# A nanobody against a Niabella response regulator domain

Our target is a response regulatory domain-containing protein from Niabella, and the sequence we use may cover just one of its domains.

The target: MKKDVLIIEDDNDTGYLVAYVLKGAHYEVRRGASASDLEFELSAKLPDVILLDIMLPDGNGIDLCRKIKKSKLTSHIPVIIMSAHQSGNLEAARADGFINKTFRIMEVIASVKRVC

The starting nanobody: EVQLVESGGGLVQPGGSLRLSCAASGFTVSSYAMAWFRQAPGKEREGVSGIGAILGGIYYADSVKGRFTISSDNAKNTVYLQMNSLRPEDTAVYYCARIVGSRGGGGFGTAEAYWGKGTLVTVSS

A model of the two together, with the target as the first chain:
Amino acid sequence: MKKDVLIIEDDNDTGYLVAYVLKGAHYEVRRGASASDLEFELSAKLPDVILLDIMLPDGNGIDLCRKIKKSKLTSHIPVIIMSAHQSGNLEAARADGFINKTFRIMEVIASVKRVC
Amino acid sequence: EVQLVESGGGLVQPGGSLRLSCAASGFTVSSYAMAWFRQAPGKEREGVSGIGAILGGIYYADSVKGRFTISSDNAKNTVYLQMNSLRPEDTAVYYCARIVGSRGGGGFGTAEAYWGKGTLVTVSS
């Protein structure tokens, strides 16, 4: 049974690369590019893990992670924050992990495996 | 049975206003992500605005921000789209949707949904 990974990343090249790597590791993958996409994909089917960019065109990934962790419907879903530079306030958001997109993007499989 | 019935479309001059209504039956609108989409002749259907059920966010396409307002009245099980400062480019069939998923990501444009029949909005001098 394949785990379902939801990737929320507004940079298409980064999103494609992460999806490609995870599909090669035999994950089911869904992609969105915005906070609105996150909302709609969660409404469709709850994923087994969320990869969430901090910088989104219509929201902040730290705030969204906080909301995910406060909702009874979604609080159980692991959230891995993706960041291009600083990690932000990961403890306050209760994120389950992080990936530095600039230097460590290829560690995505290990990061997903650790929280699933 | 899930049903979505749009109303409120019509002919309006540029700069005018319309309010679209989406009366829902067979489910409670506050329990699901609800959205408005539109499709102009010869173009792909595009997302206009949405209300989330999980995170509670309200979303607008850049082309309508500041002019359109999405809202709901849970007692009437109805979602609204207030459209102000209308432009000829807003001419389209507007669809109400209950979102059930997407076929490959990409937000509004690829959503799987229960769709209404649509209501035509024409903005013309």
């Amino acid at each position: 049974m394949k785990k379902d990974v939801l990737i929320i990343e507004d940079d298409n090249d980064t999103g494609y690369l992460v999806a490609y790597v995870l599909k090669g590791a035999h994950y089911e993958v869904r992609r969105g590019a915005s906070a609105s996409d996150l909302e709609f994909e969660l409404s469709a089917k709850l994923p087994d893990v969320i990869l969430l960019d901090i910088m989104l065109p219509d929201g902040n990934g730290i705030d969204l992670c906080r909301k995910i962790k406060k909702s009874k419907l979604t609080s159980h879903i692991p959230v891995i924050i993706m960041s291009a530079h600083q990690s932000g306030n990961l403890e306050a958001a209760r994120a389950d992990g992080f990936i530095n997109k600039t230097f460590r993007i290829m560690e995505v499989i290990a990061s997903v495996k650790r929280v699933c | 049975e899930v049903q979505l019935v749009e109303s409120g479309g019509g002919l309006v001059q540029p700069g005018g206003s319309l309010r679209l209504s989406c009366a829902a039956s067979g489910f409670t609108v506050s329990s699901y992500a609800m959205a408005w989409f539109r499709q102009a002749p010869g173009k792909e259907r595009e997302g206009v605005s949405g209300i989330g059920a999980i995170l509670g966010g309200i979303y607008y396409a850049d082309s309508v921000k500041g002019r359109f307002t999405i809202s709901s009245d849970n007692a009437k099980n109805t979602v609204y789209l207030q459209m102000n400062s209308l432009r000829p480019e807003d001419t389209a069939v507007y669809y109400c949707a209950r979102i059930v998923g997407s076929r490959g990501g990409g937000g509004f444009g690829t959503a799987e949904a229960y769709w209404g029949k649509g209501t035509l909005v024409t903005v013309s001098s």

The site centres on a helical stretch of the target, from Ala35 to Ala44, where acidic Asp37, Glu39 and Glu41 mingle with hydrophobic Phe40 and Leu42. The nanobody approaches mainly through CDR2 and CDR3. We number each chain sequentially, without an antibody numbering scheme.

All structures and binding effects here are computed, and only experiments could confirm them. We compare each variant with the reference, the best design so far, beginning with the starting nanobody.

## The loops around Glu39 and Phe40

We begin with I54K. In CDR2, Ile54 rests against the target's Leu42 and hydrogen-bonds to Glu39 through its backbone. The replacement is predicted to impair binding severely. No reliable pose emerges, perhaps because a charged lysine makes a poor partner for leucine.

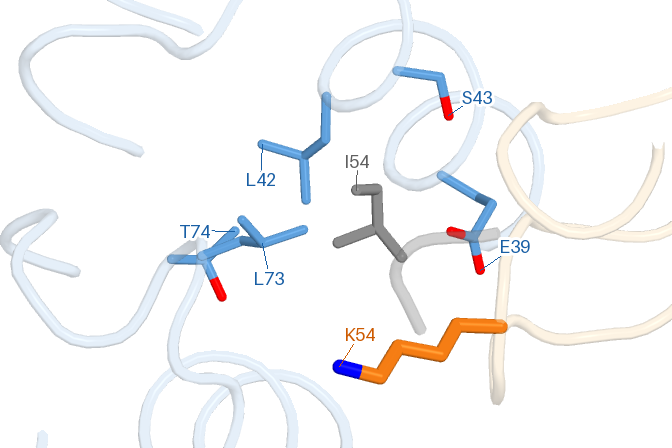
I54K laid onto the reference pose, with the old side chain in gray, the new one in orange, and target residues including Glu39 and Leu42 in blue. Dashes in these pictures mark polar contacts in a single prediction; the text goes by what most predictions agree on, which may be fewer bonds.

Next comes A33T+I99L. The nanobody's Ala33, in CDR1, and Ile99, in CDR3, both touch the target's Phe40. The modelled interaction gets much weaker, and its geometry is uncertain. The fit around the ring may be sensitive to shape, though we cannot blame either replacement alone.

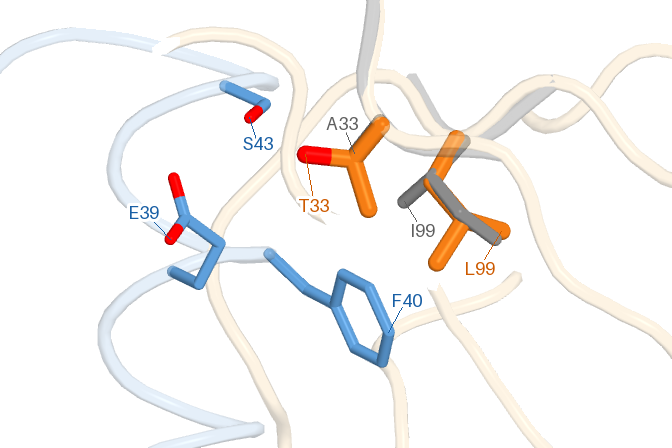
A33T+I99L superimposed on the reference pose, near the target's Glu39, Phe40 and Ser43.

Y59N replaces a CDR2 tyrosine that lies across the target's Ala35, Ser36 and Glu39. Predicted binding falls sharply, with no dependable placement of the nanobody. Asparagine is probably too small to cover the same stretch of helix.

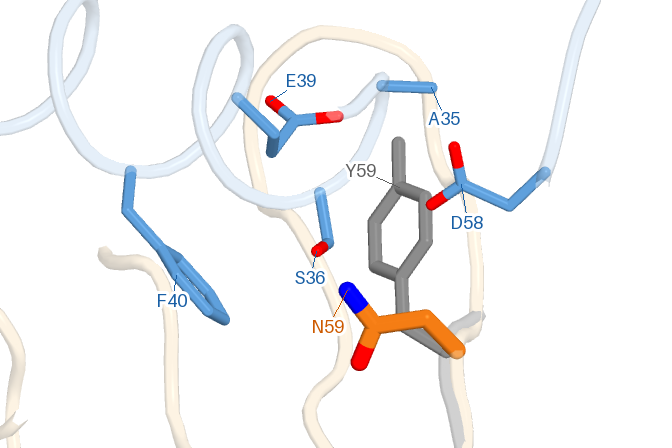
Y59N overlaid on the reference pose, beside the target's Ala35, Ser36 and Glu39.

With I54Q we return to the isoleucine against the target's Leu42. This is predicted to impair binding, although less than lysine does. The pose is again uncertain. Glutamine is neutral, so charge cannot be the whole story, and the loss of a branched hydrocarbon may matter in both cases.

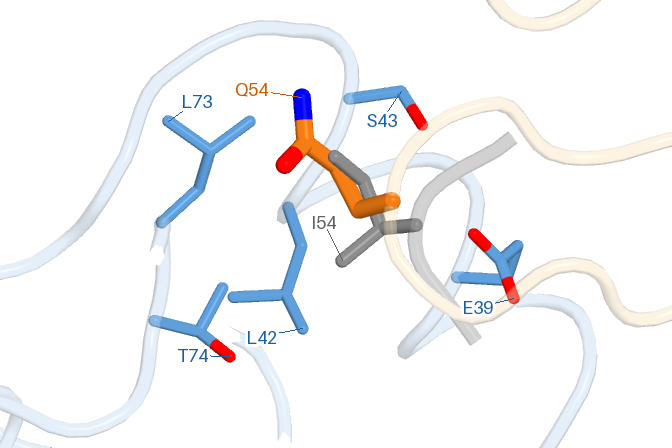
I54Q with the target's Glu39, Leu42 and Ser43.

Y59L puts leucine in place of the ring covering the target's Ala35, Ser36 and Glu39. The modelled interaction gets weaker and has no trustworthy pose. The penalty is milder than with asparagine, suggesting that hydrophobic bulk supplies only part of what tyrosine offers. We still have our original reference.

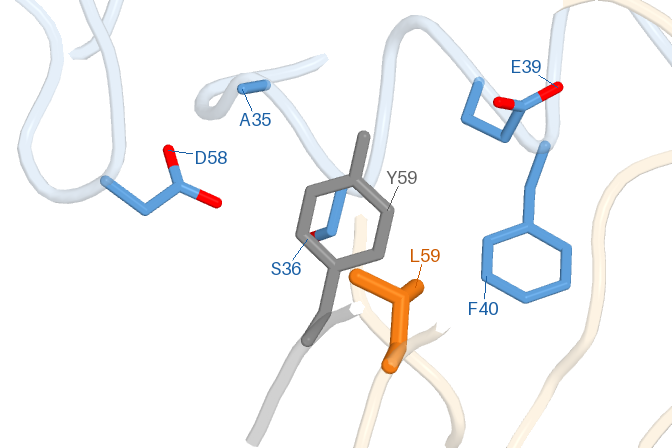
Y59L next to the target's Ala35, Ser36 and Glu39.

## Along the helix, from Ala35 to Ala44

Now consider V100L+S102V in CDR3. Val100 only grazes the target's Ala44, while Ser102 hydrogen-bonds to Glu41. Together the replacements are predicted to improve binding, and this becomes the reference.

Leu100 remains peripheral, but Val102 nestles against the target's Asp37, Phe40 and Glu41, with a backbone hydrogen bond to Glu41. That added packing is a plausible explanation, although neither replacement is tested alone.

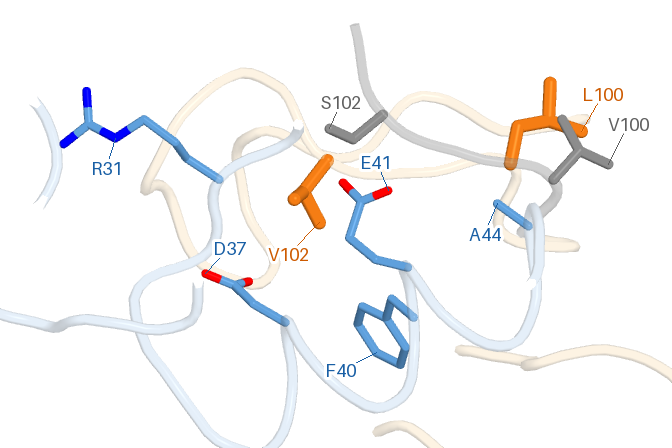
V100L+S102V with the target's Asp37, Phe40, Glu41 and Ala44.

We revisit Y59N in this background, where Tyr59 hydrogen-bonds to the target's Glu39 as well as covering Ala35, Ser36 and Glu39. Once more the modelled interaction gets far weaker, without a convincing pose. The new CDR3 apparently cannot compensate for losing the tyrosine.

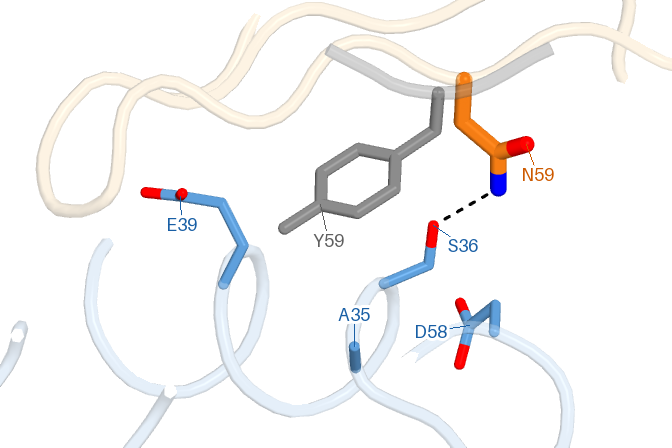
Y59N near the target's Ala35, Ser36 and Glu39.

G57Q+V102Y enlarges a residue in each loop. Gly57 offers a backbone hydrogen bond to the target's Glu39, and Val102 sits against Asp37, Phe40 and Glu41. The pair is predicted to impair binding.

Gln57 keeps the backbone bond and touches the target's Ala35, Glu39 and Leu64, but Tyr102 retains only Phe40. Elsewhere, the nanobody's Ile54 loses the target's Ser43, and Tyr59 loses Ala35 and its hydrogen bond to Glu39. The extra bulk may unsettle the neighbouring contacts.

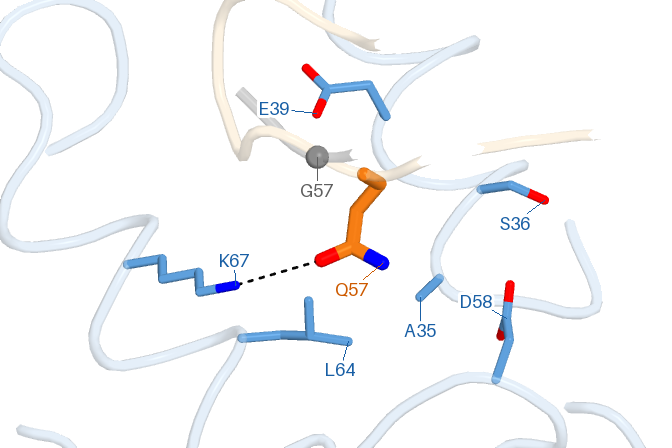
G57Q beside the target's Ala35, Glu39 and Leu64.

In G52H+I54V, we replace a glycine that skims the target's Glu39 and shorten the isoleucine that now meets both Leu42 and Ser43. Predicted binding drops steeply, and the pose is unresolved. Histidine could crowd the loop, valine could leave a gap, or both.

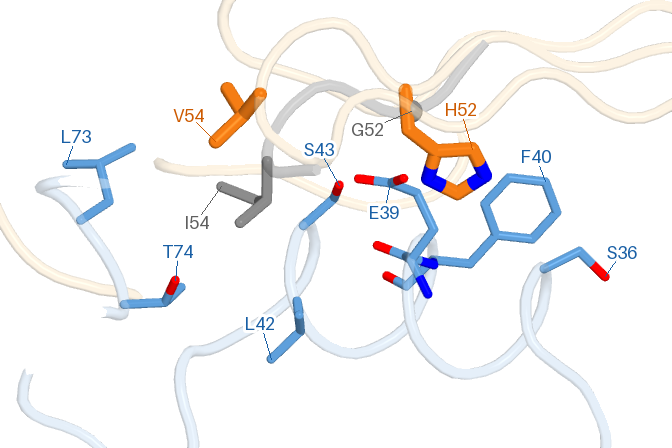
G52H+I54V placed on the reference pose, with the target's Glu39, Leu42 and Ser43.

A53S adds a hydroxyl to an alanine that, in this reference, makes only glancing contact with the target's Glu39 and Ser43. The modelled interaction gets stronger, so we carry the replacement forward. Ser53 hydrogen-bonds to the target's Ser43, probably gaining a polar partner at very little cost in space.

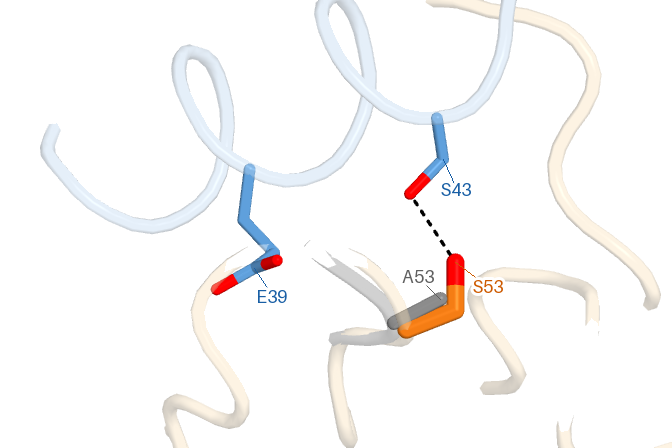
A53S with the target's Glu39 and Ser43.

## CDR3 and the Phe40 ring

V102T+A111V changes the valine against the target's Asp37, Phe40 and Glu41, along with an alanine that has no lasting target contact. Predicted binding is essentially unchanged, and we keep the reference.

Thr102 adds a side-chain hydrogen bond to the target's Glu41 but loses Asp37, while Val111 reaches Phe40. The nanobody's Ser53 also loses its bond to the target's Ser43. These gains and losses may simply cancel.

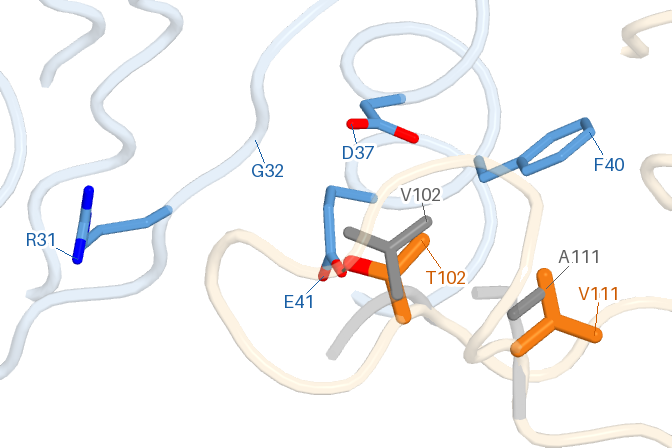
V102T+A111V near the target's Asp37, Phe40 and Glu41.

T110N+A111V pairs the same valine replacement with a change next door. Neither Thr110 nor Ala111 touches the target consistently. This combination is predicted to improve binding and becomes our reference.

Val111 again meets the target's Phe40, whereas Asn110 makes no persistent contact. More hydrocarbon against the ring could explain the gain, but we cannot exclude an effect of asparagine on loop shape.

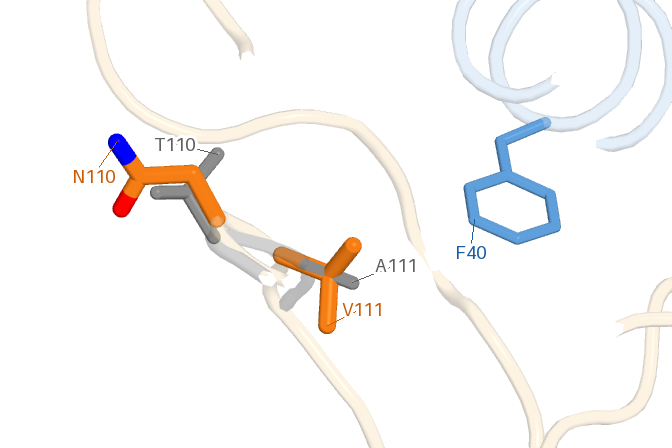
T110N+A111V beside the target's Phe40.

## The rim and the helix face

G52K+G105I replaces two glycines. Gly52 brushes the target's Glu39, and Gly105 brushes its Arg31, Gly32 and Ala33. The modelled interaction gets much weaker, with no reliable pose. Lysine might seem a natural partner for glutamate, but either position may lack room for a large side chain.

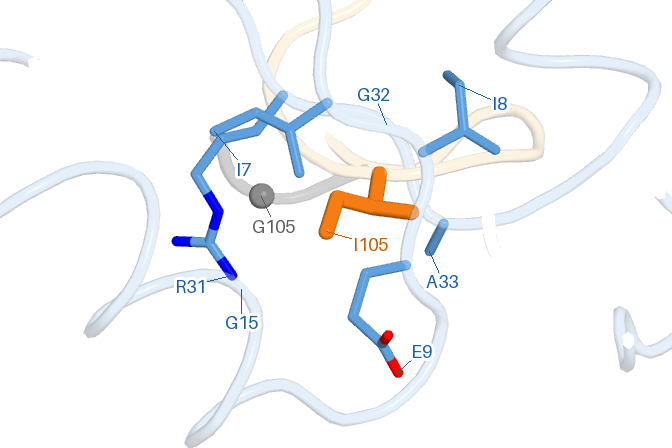
G105I laid onto the reference pose, near the target's Arg31, Gly32 and Ala33.

G101P+G104Q stays within CDR3, where Gly101 lightly touches the target's Glu41 and Ala44, and Gly104 grazes Arg31. A large loss of binding is predicted, and the placement is uncertain. Such faint contacts explain little. The loop may need backbone angles that glycine allows and proline, in particular, forbids.

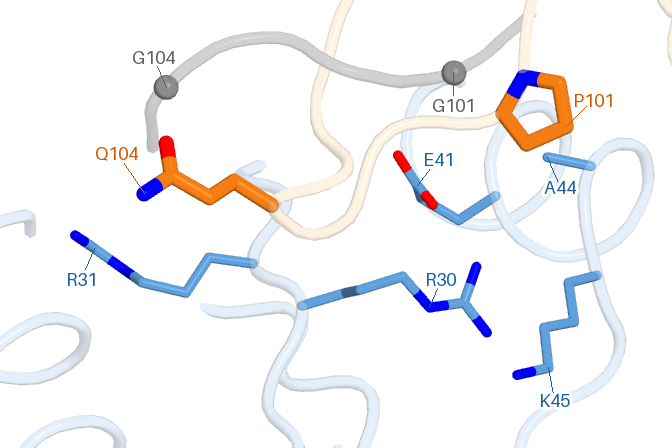
G101P+G104Q superimposed on the reference pose, with the target's Arg31, Glu41 and Ala44.

Y59W+G101S enlarges the ring that covers the target's Ala35 and Ser36 and bonds to Glu39, and gives a side chain to the glycine near Glu41 and Ala44. It is predicted to impair binding substantially.

Trp59 keeps only the target's Ser36, and Ser101 just skims Ala44. The nanobody's Ser53 gains a backbone bond to the target's Glu39, and Leu55 gains Leu38 and Lys67. In CDR3, however, Gly107 loses its backbone bond to the target's Asp37, and Val111 leaves Phe40. The nanobody seems to shift, through either replacement or both.

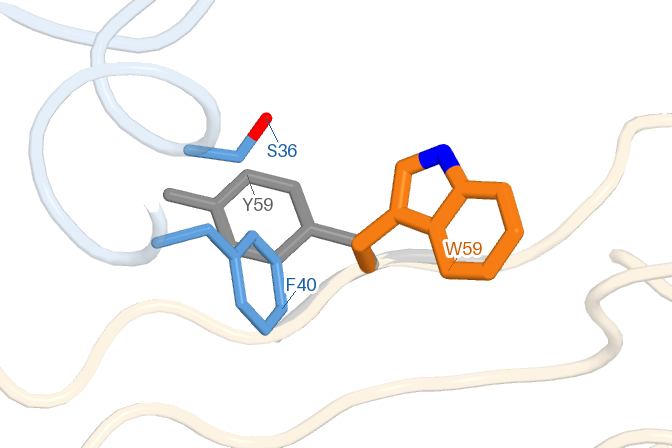
Y59W near the target's Ser36 and Phe40, with the old binder laid onto the new pose.

F108L replaces a CDR3 ring that starts out against the target's Phe40 but touches Ser36 in the current reference. The modelled interaction stays about the same, so we retain phenylalanine. Leu108 has no regular target contact, suggesting that the contact with Ser36 contributes little.

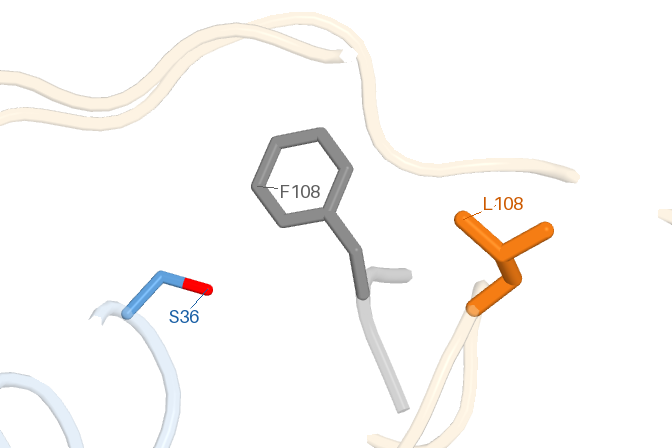
F108L next to the target's Ser36.

For I54Y+G106I, recall that Ile54 rests on the target's Leu42 and Ser43. Gly106 passes lightly over the target's Arg31, Gly32, Ala33 and Asp37. Here the modelled interaction gets far weaker.

Yet Tyr54 keeps the old contacts and extends to the target's Leu46, Leu73 and Thr74, while Ile106 still grazes Ala33 and Asp37. The nanobody's Ala33 and Ser53 gain backbone bonds to the target's Ser43 and Glu39, respectively, and Leu55 reaches Leu38. The contacts do not explain this loss, though loop strain is a possibility.

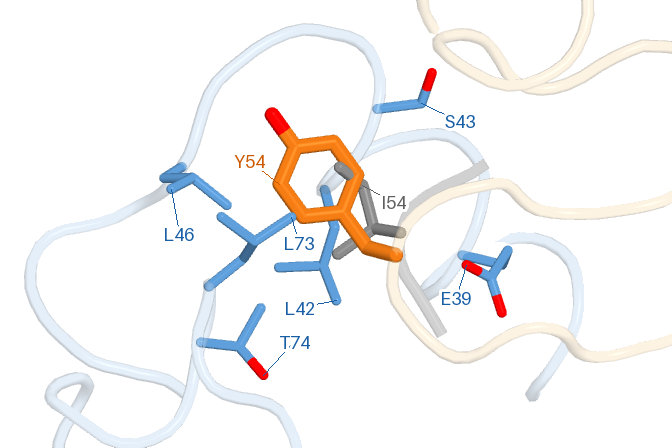
I54Y with the target's Leu42, Ser43, Leu46, Leu73 and Thr74.

G52Y changes only the glycine that skims the target's Glu39. It is predicted to impair binding severely and yields no dependable pose. Histidine and lysine here accompany similar losses, so a shortage of space or a need for glycine's flexibility would fit all three variants.

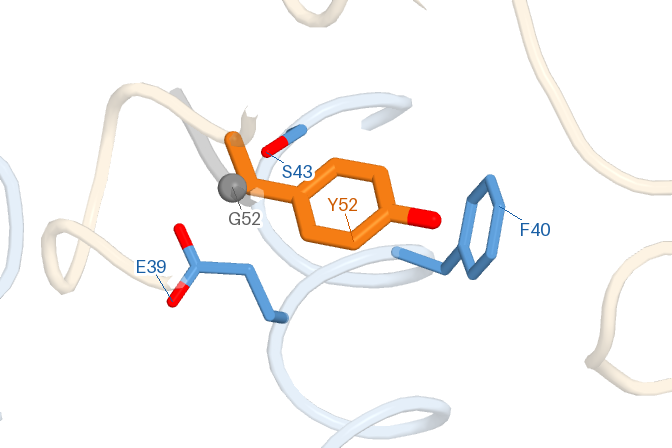
G52Y beside the target's Glu39, Phe40 and Ser43.

## The whole interface

Our best design carries A53S+V100L+S102V+T110N+A111V. Its predicted binding is much stronger than at the start, and its interface is modelled with confidence.

The final nanobody: EVQLVESGGGLVQPGGSLRLSCAASGFTVSSYAMAWFRQAPGKEREGVSGIGSILGGIYYADSVKGRFTISSDNAKNTVYLQMNSLRPEDTAVYYCARILGVRGGGGFGNVEAYWGKGTLVTVSS

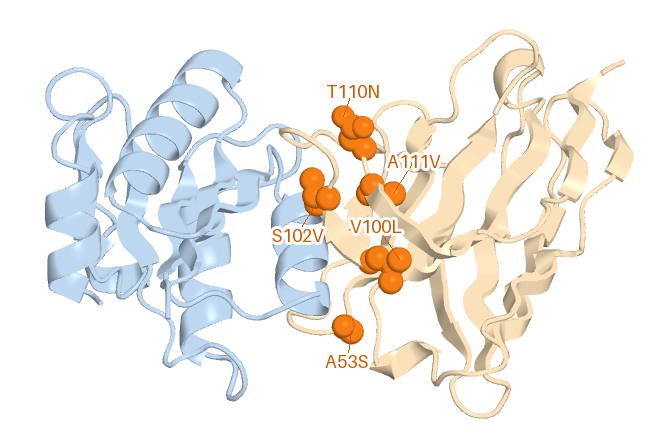
The final complex, with the target in pale blue, the nanobody in pale orange, and side chains that differ from the start as orange spheres.

So what does this target want? The predictions favor a CDR2 that holds the target's Glu39 through the backbones of Ile54, Leu55 and Gly57, and through Tyr59. They favor tyrosine's ring and hydroxyl at nanobody position 59, and a small hydrogen-bonding serine at 53, facing the target's Ser43. Hydrophobic Ile54 and Leu55 cover the target's Leu42, with Leu55 also reaching Ile68.

Around the target's Phe40, they favor compact aliphatic side chains: the nanobody's Ala33, Ile99, Val102 and Val111. The backbones of Val102 and Gly107 bond to the target's Glu41 and Asp37, respectively, while position 108 accepts leucine as readily as phenylalanine.

On the nanobody, the predictions argue against bulk at 52, lysine or glutamine at 54, and giving up Tyr59. They also suggest leaving the CDR3 glycines alone, although that evidence comes entirely from paired replacements. Overall, they favor modest additions that preserve the fit along the helix over large side chains that merely touch more of the target.